Substitutions in a minibinder against an Lrp/AsnC family transcriptional regulator

The target is an Lrp/AsnC family transcriptional regulator from Euryarchaeota.

Target sequence: MADELDLKILRELQKNSRIPFRDLAKMFNVSAQTISDRVNKMVKNGIIRKFTIDCDLTKLGYSLTFFVQVDTEISRLKKVANEMEKYSELYSIHIATGEHDIIGIGVAKDTDHLYEIIENKISQIEGAEKTITFVSLKKIKDVEKISVVTK

Starting binder: GSEEEKRRILEKGADVMAEEYKKGKGLEYPGKNKKLYRDTLKLIEFFLRAYRGEEVRETLSKEDKEIIKERMKEVFKNYPDVFDVLLEELN

A model of the two together, with the target as the first chain:
């Protein structure tokens, strides 16, 4: 389990994953070897799954963030979800409780691209019946999930 | 300033857009009308780009400008201040 020092390390890495371990060691009044051991342990046990980058997709030409809800035939739920997984434009897909069976979150370059995703991809999946699209108007908060733990 | 007033009106426009589509349905596909679905998305995209301060008028075809204008008439019929700001951005 991550202890208080581990959470402090995670908080700083969340802000800047390129921070030198010697700076973390100084910050938390421990040895650099202690920091290294804690980070390596968190990687080995899967608390840290990978180091990656956070990009602004609007600046990369993806102007629309959208949510799609998909109703499926009862027997086709997993098949439809697995087919949706293949589309890189959908970066989060959930089988969820509630009125609709599958919730996807994605990005599109523009309206024509979004329409193509809905009409030519999602709606063509055998077992996908009705879809409902929501477009994000204002992004109020979009932080890494670890913020729930690190504050 | 006139920039502050424009920003205030665009914030009002965002509220109007959210309320128009708030009734729990979003944009249903295939729904009643595939054209209406597609045209509404064009309005939403135009609004988002204008709200972000992006220059949009030179990237839109004449056909798209007419589609967006017609959807604006319906969505903002009771909000002439929002309509006028968006029309200026469209032209």
């Amino acid at each position: 389990m991550a202890d208080e020092l581990d959470l402090k390390i995670l908080r700083e890495l969340q802000k800047n994953s390129r921070i030198p371990f010697r700076d973390l060691a100084k910050m938390f009044n421990v040895s650099a070897q202690t920091i290294s051991d804690r980070v390596n342990k968190m990687v080995k046990n899967g608390i840290i799954r990978k180091f990656t980058i956070d990009c602004d997709l609007t600046k990369l030409g993806y102007s629309l963030t959208f949510f799609v809800q998909v109703d499926t035939e009862i027997s086709r739920l997993k098949k439809v979800a697995n087919e949706m997984e293949k589309y890189s434009e959908l970066y989060s897909i959930h089988i969820a409780t509630g009125e609709h069976d599958i919730i996807g979150i994605g990005v599109a370059k523009d309206t024509d691209h979004l329409y193509e995703i809905i009409e030519n991809k999602i709606s063509q999946i055998e077992g996908a019946e009705k879809t409902i699209t929501f477009v994000s108007l204002k992004k109020i908060k979009d932080v890494e999930k670890i913020s729930v733990v690190t504050k | 300033g006139s920039e502050e007033e424009k920003r205030r009106i665009l914030e009002k426009g965002a509220d109007v857009m959210a309320e128009e589509y708030k009734k729990g349905k979003g944009l249903e596909y295939p729904g009643k009308n595939k054209k209406l679905y597609r045209d509404t998305l064009k309005l939403i995209e135009f609004f988002l780009r204008a709200y972000r301060g992006e220059e949009v008028r030179e990237t839109l075809s004449k056909e798209d400008k007419e589609i967006i204008k017609e959807r604006m008439k319906e969505v903002f019929k009771n909000y002439p201040d929002v309509f006028d700001v968006l029309l200026e951005e469209l032209n």

All structures and effects described here are computed predictions that have not been verified by experiment.

1. G24D, G26I and L48M weaken the modelled interaction relative to the starting binder, which is the first template. In the template, binder L48 rests against target L137, binder G26 grazes the target strand at I132 to F134, and binder G24 has no stable partner. The new design cannot be placed reliably on the target, so the responsible substitution is unclear.

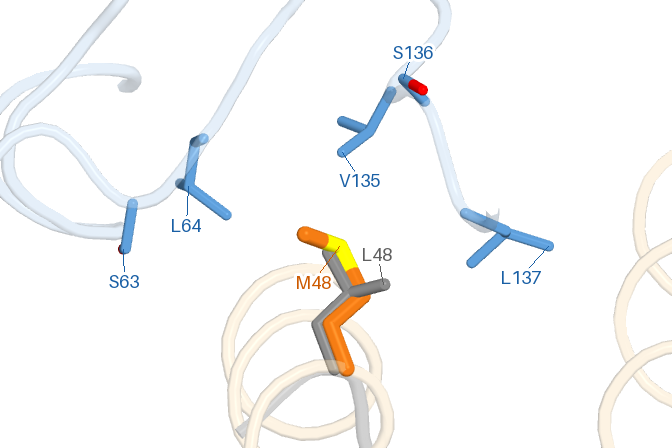
L48M near target L64, V135 and L137, with the old side chain in gray, the new one in orange and target residues in blue. Throughout, dashed lines are the polar contacts of just the one model drawn; some don't hold up in repeat predictions, and the text doesn't count them.

2. A18L, L27F and G31P have a neutral predicted effect and are not kept. Like leucine, binder F27 lies against target T133 and pairs with it through a backbone hydrogen bond, which needs no particular side chain. Binder positions 18 and 31 stay peripheral, and binder Y37 loses its hold on target T133 without a net penalty.

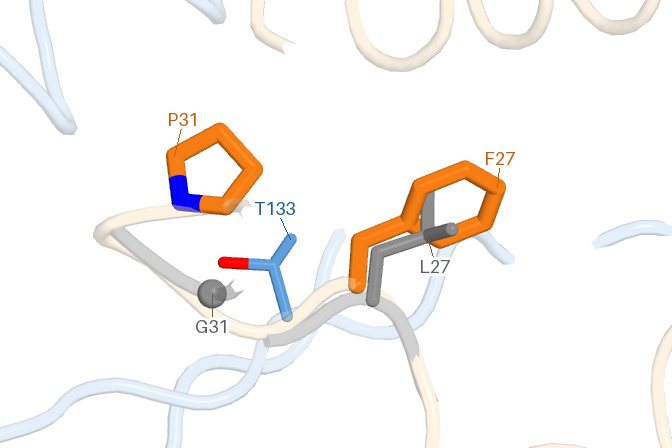
L27F and G31P, shown with target T133.

3. E54Q leaves the modelled interaction about the same, and the template stands. This binder loop residue only brushes target T58 as either an acid or an amide, so its charge seems unimportant.

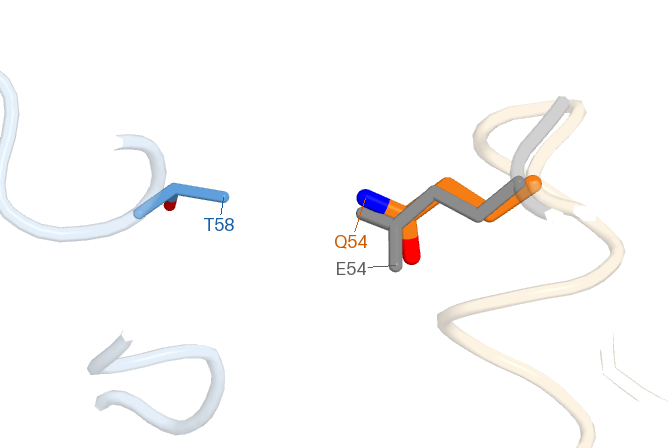
E54Q beside target T58.

4. A14V, E28I and L41M are expected to hurt. Isoleucine cannot reproduce the salt bridge from binder E28 to target K130, and methionine puts a more flexible chain where binder L41 meets target T111 and L114. Either could matter, but no dependable binding geometry emerges to distinguish them.

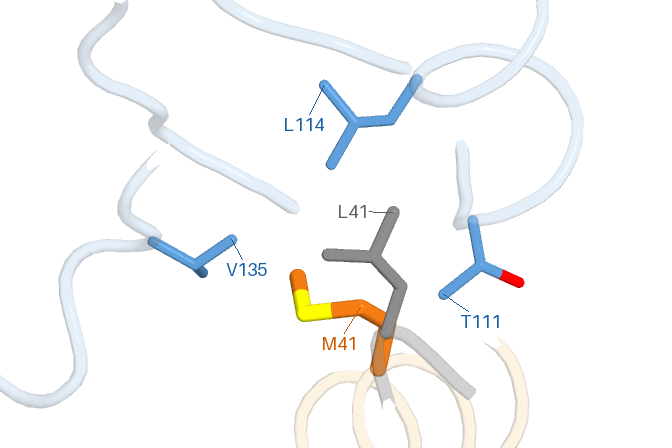
L41M with target T111, L114 and V135.

5. With A18S, K42F and E45R, the predicted effect is negative. In the template, binder K42 forms a salt bridge with target D112, and binder E45 hydrogen-bonds to both the backbone and side chain of target T111. Phenylalanine has no charge and arginine is a poor acceptor, so both links are plausibly lost, although the new placement is too uncertain to tell.

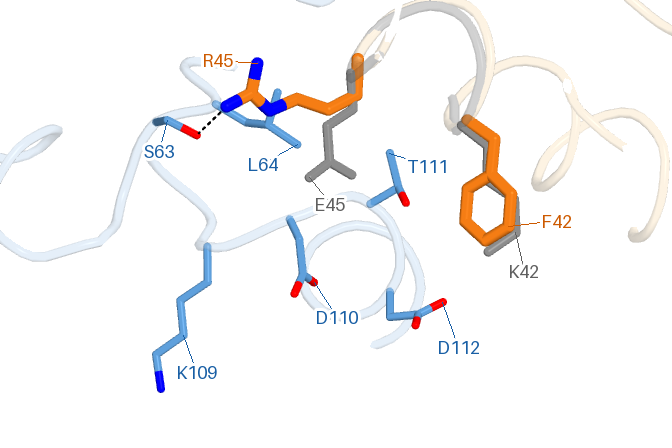
E45R and K42F near target D110, T111 and D112.

6. A14I strengthens the modelled interaction, and this design becomes the template. Alanine hardly reaches target L137 and K138, whereas isoleucine packs against L137. Binder M17 joins it there and binder R52 settles against target T58, while binder E28 loses its packing on target K130. Fuller hydrophobic coverage of target L137 is the likely benefit.

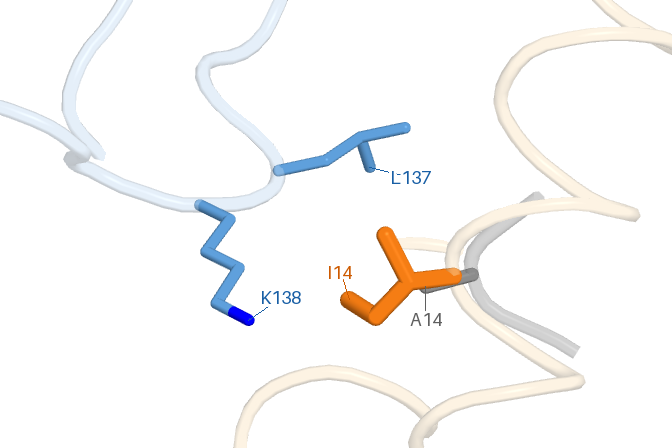
A14I beside target L137 and K138.

7. M17Q, A18Q and R52K make the modelled interaction much weaker. The glutamines put polar groups at binder positions facing hydrophobic target L137, and lysine replaces an arginine that touched target T58 and hydrogen-bonded to the backbone of target S63. The binder no longer has a well-defined placement, so any division of the blame is speculative.

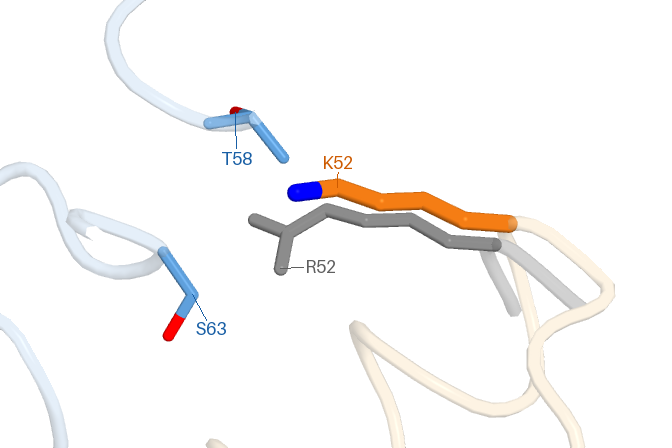
R52K with target T58 and S63.

8. K25G, R38Y and L41I are expected to help, and all are carried forward. Binder R38 had a salt bridge to target D112 and lay against target Y115. Tyrosine instead hydrogen-bonds to D112 and spreads over target T111, D112 and Y115, so its ring may suit this helix surface. Binder I41 keeps leucine's contacts, G25 skims target F134, and binder K42 gives up its salt bridge to target D112. This design alone cannot apportion the gain.

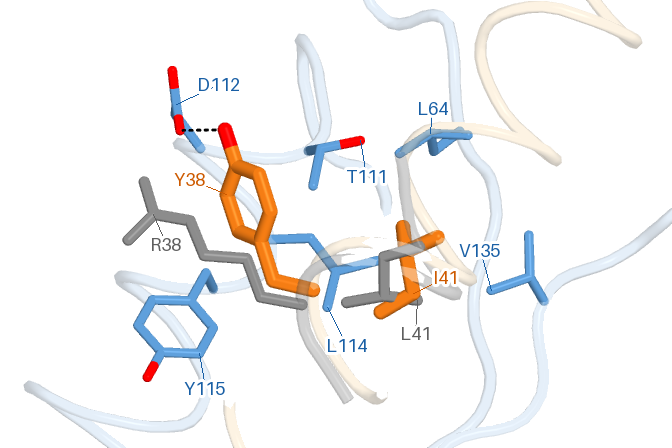
L41I and R38Y among target T111, D112, L114 and Y115.

9. L48A and R52E produce little predicted change and are not adopted. Binder position 48 lets go of target L137, and position 52 of target T58 and S63. Contacts with target Y115 also shift, from binder Y29 to L27, K34 and Y38. Either the lost contacts are dispensable or the rearrangement compensates.

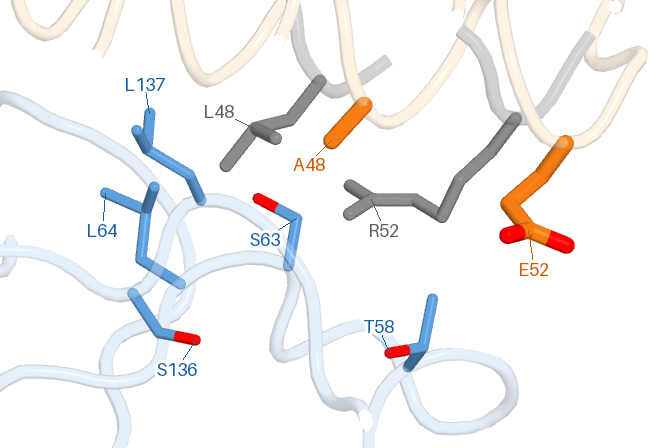
L48A and R52E with target T58, S63 and L137.

10. The predicted effect of L48I is neutral, leaving the template unchanged. Both isomers sit against target L137, so branching appears to matter little here. Binder Y51 gains packing and a hydrogen bond with target K138, without evident benefit.

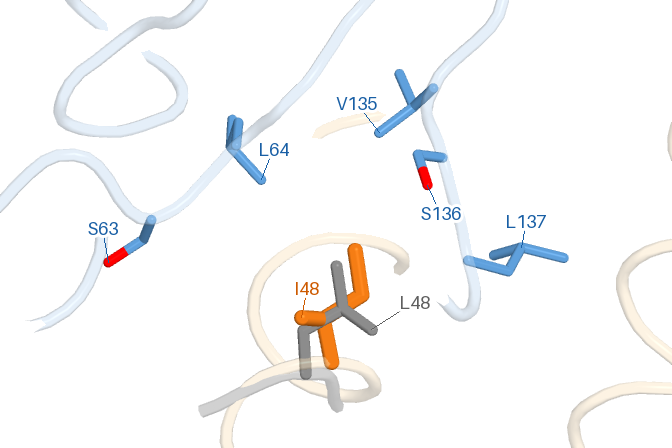
L48I near target L64, V135 and L137.

11. I41T, E45F and L48A have a large negative predicted effect. The smaller, polar binder T41 barely reaches target T111 and L114. Binder F45 still lies against target L64 and D110 but cannot make glutamate's hydrogen bonds to target T111. Because L48A is tolerated in design 9, the losses around T111 are the likelier cause.

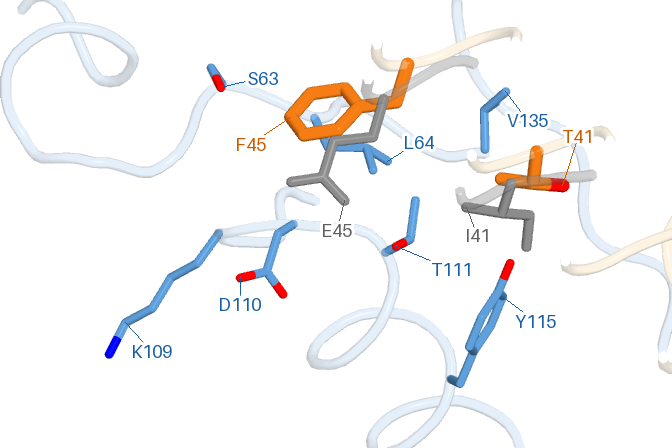
E45F and I41T near target L64, D110, T111 and V135.

12. Reverting with I14A, Y38R and I41L is expected to hurt badly. Binder R38 engages target Y115 but lacks tyrosine's contacts with target T111 and D112. Binder M17 also leaves target L137, and binder R52 stops packing against target T58. Only K25G still differs from the start, so it seems insufficient to explain the earlier gains.

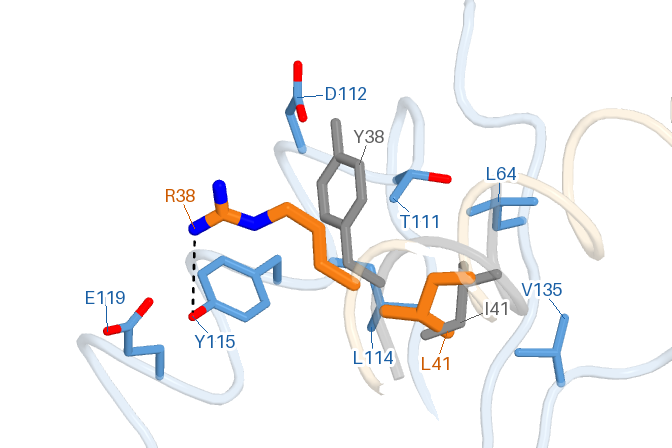
I41L and Y38R among target T111, D112, L114 and Y115.

13. The modelled interaction gets weaker with E28L and E54A. Binder position 28 trades target K130 for the hydrophobic target F134, and neighbouring binder L27 loses its backbone hydrogen bond and packing with target T133. Binder position 54 had little contact to lose, which suggests that the leucine draws the strand out of its pairing.

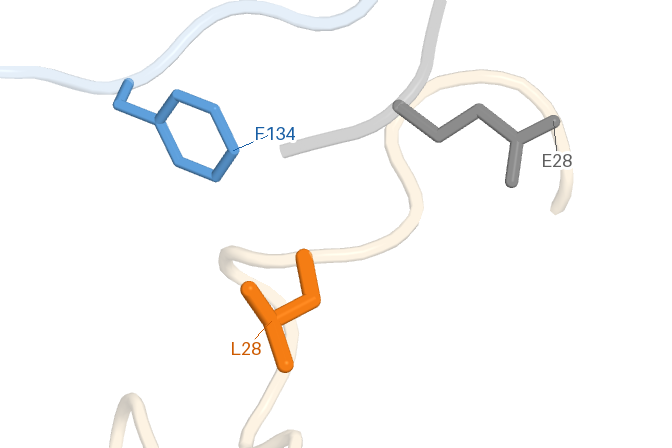
E28L beside target F134, with the old binder laid onto the new pose.

14. K34L, I41L and R52I weaken the modelled interaction sharply. Binder I52 cannot keep arginine's hydrogen bond to the backbone of target S63, binder L41 swaps target L114 for V135, and binder position 34 stays marginal. Binder Y37 also leaves target T133, and Y38 stops packing against target D112. Since design 9 tolerates losing R52, the damage may be cumulative.

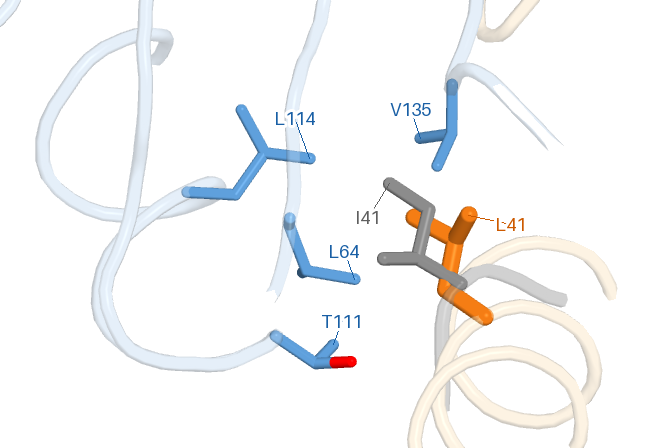
I41L with target L64, T111, L114 and V135.

15. For G24M and D39Y, the predicted effect is positive, and both enter the template. Neither position touches the target consistently, before or after. Binder I41 adds packing against target V135, while binder Y38 loses it against target Y115. Methionine favors a helix more than glycine does, which might steady the binder, but the contacts do not clearly explain the gain.

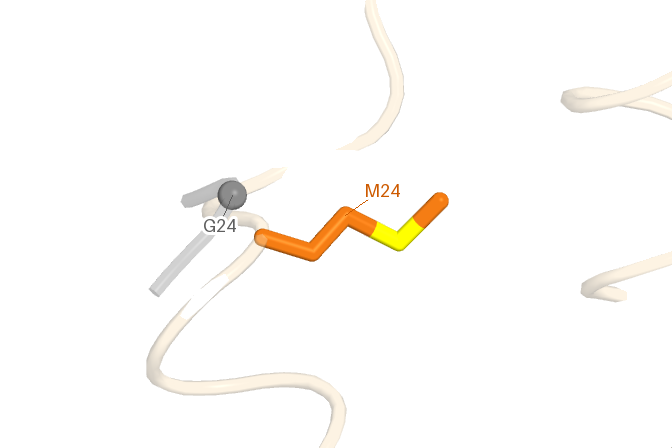
G24M, with no target residue close enough to be drawn.

16. On its own, I41L is expected to hurt. Leucine keeps target T111 and L114 and adds a backbone hydrogen bond to T111, but loses target V135. Packing also lapses between binder Y38 and target D112, and between binder I44 and target L137. Leucine does reach V135 in design 14, so isoleucine's advantage probably lies in its overall fit more than in that one contact.

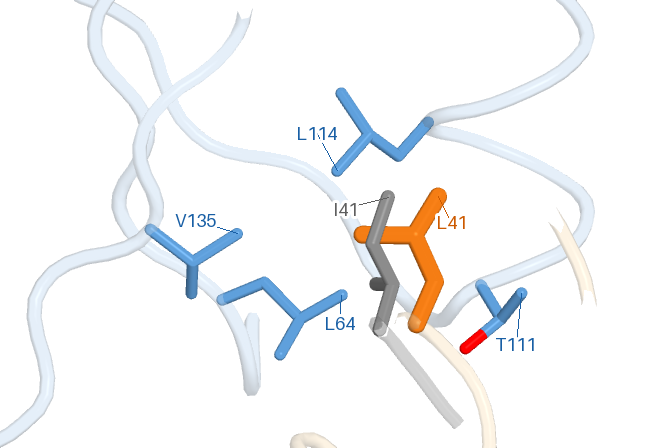
I41L amid target L64, T111, L114 and V135.

17. Y29W and T40Q leave the modelled interaction essentially unchanged and are not kept. Tryptophan still covers target Y115, I118 and E119 and preserves the backbone pairing with target T131, hydrogen-bonding to target S123 in place of E119. Binder Q40 stays out of contact. The site appears to accept either large aromatic.

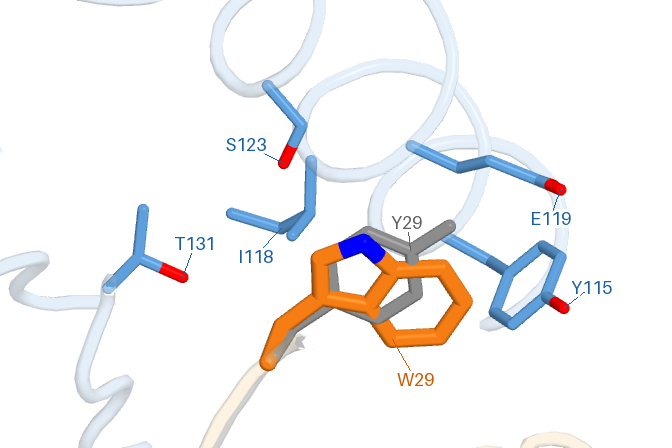
Y29W with target Y115, I118, E119, S123 and T131.

The best design overall is design 15, carrying A14I, G24M, K25G, R38Y, D39Y and L41I. Its modelled interaction is much stronger than that of the starting binder, and its interface is predicted with confidence.

Final sequence: GSEEEKRRILEKGIDVMAEEYKKMGGLEYPGKNKKLYYYTIKLIEFFLRAYRGEEVRETLSKEDKEIIKERMKEVFKNYPDVFDVLLEELN

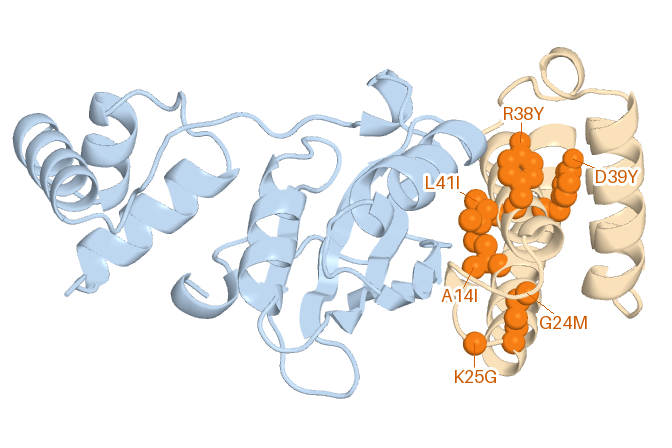
The final complex, with the target in pale blue, the binder in pale orange and side chains that differ from the start as orange spheres.

The predictions favor a binder whose second helix fits closely around target T111. Isoleucine at binder position 41, facing target T111, L114 and V135, is preferred even to leucine. Binder Y38 and E45 supply packing and hydrogen bonds to target D112 and T111 respectively, though their support comes from combined substitutions. Near target L137 and K138, isoleucine is favored over alanine at binder position 14, with binder M17, I44 and L48 completing the hydrophobic patch.

The favored designs also pair the backbone of binder positions 27 and 29 with target T133 and T131, using leucine or phenylalanine at 27 and a large aromatic at 29. Binder positions 48, 52 and 54 tolerate some variation. Judging from combined substitutions, the changes to avoid are hydrophobic replacements for binder E28, polar residues at 17 or 41, and side chains at 45 that cannot accept hydrogen bonds from target T111.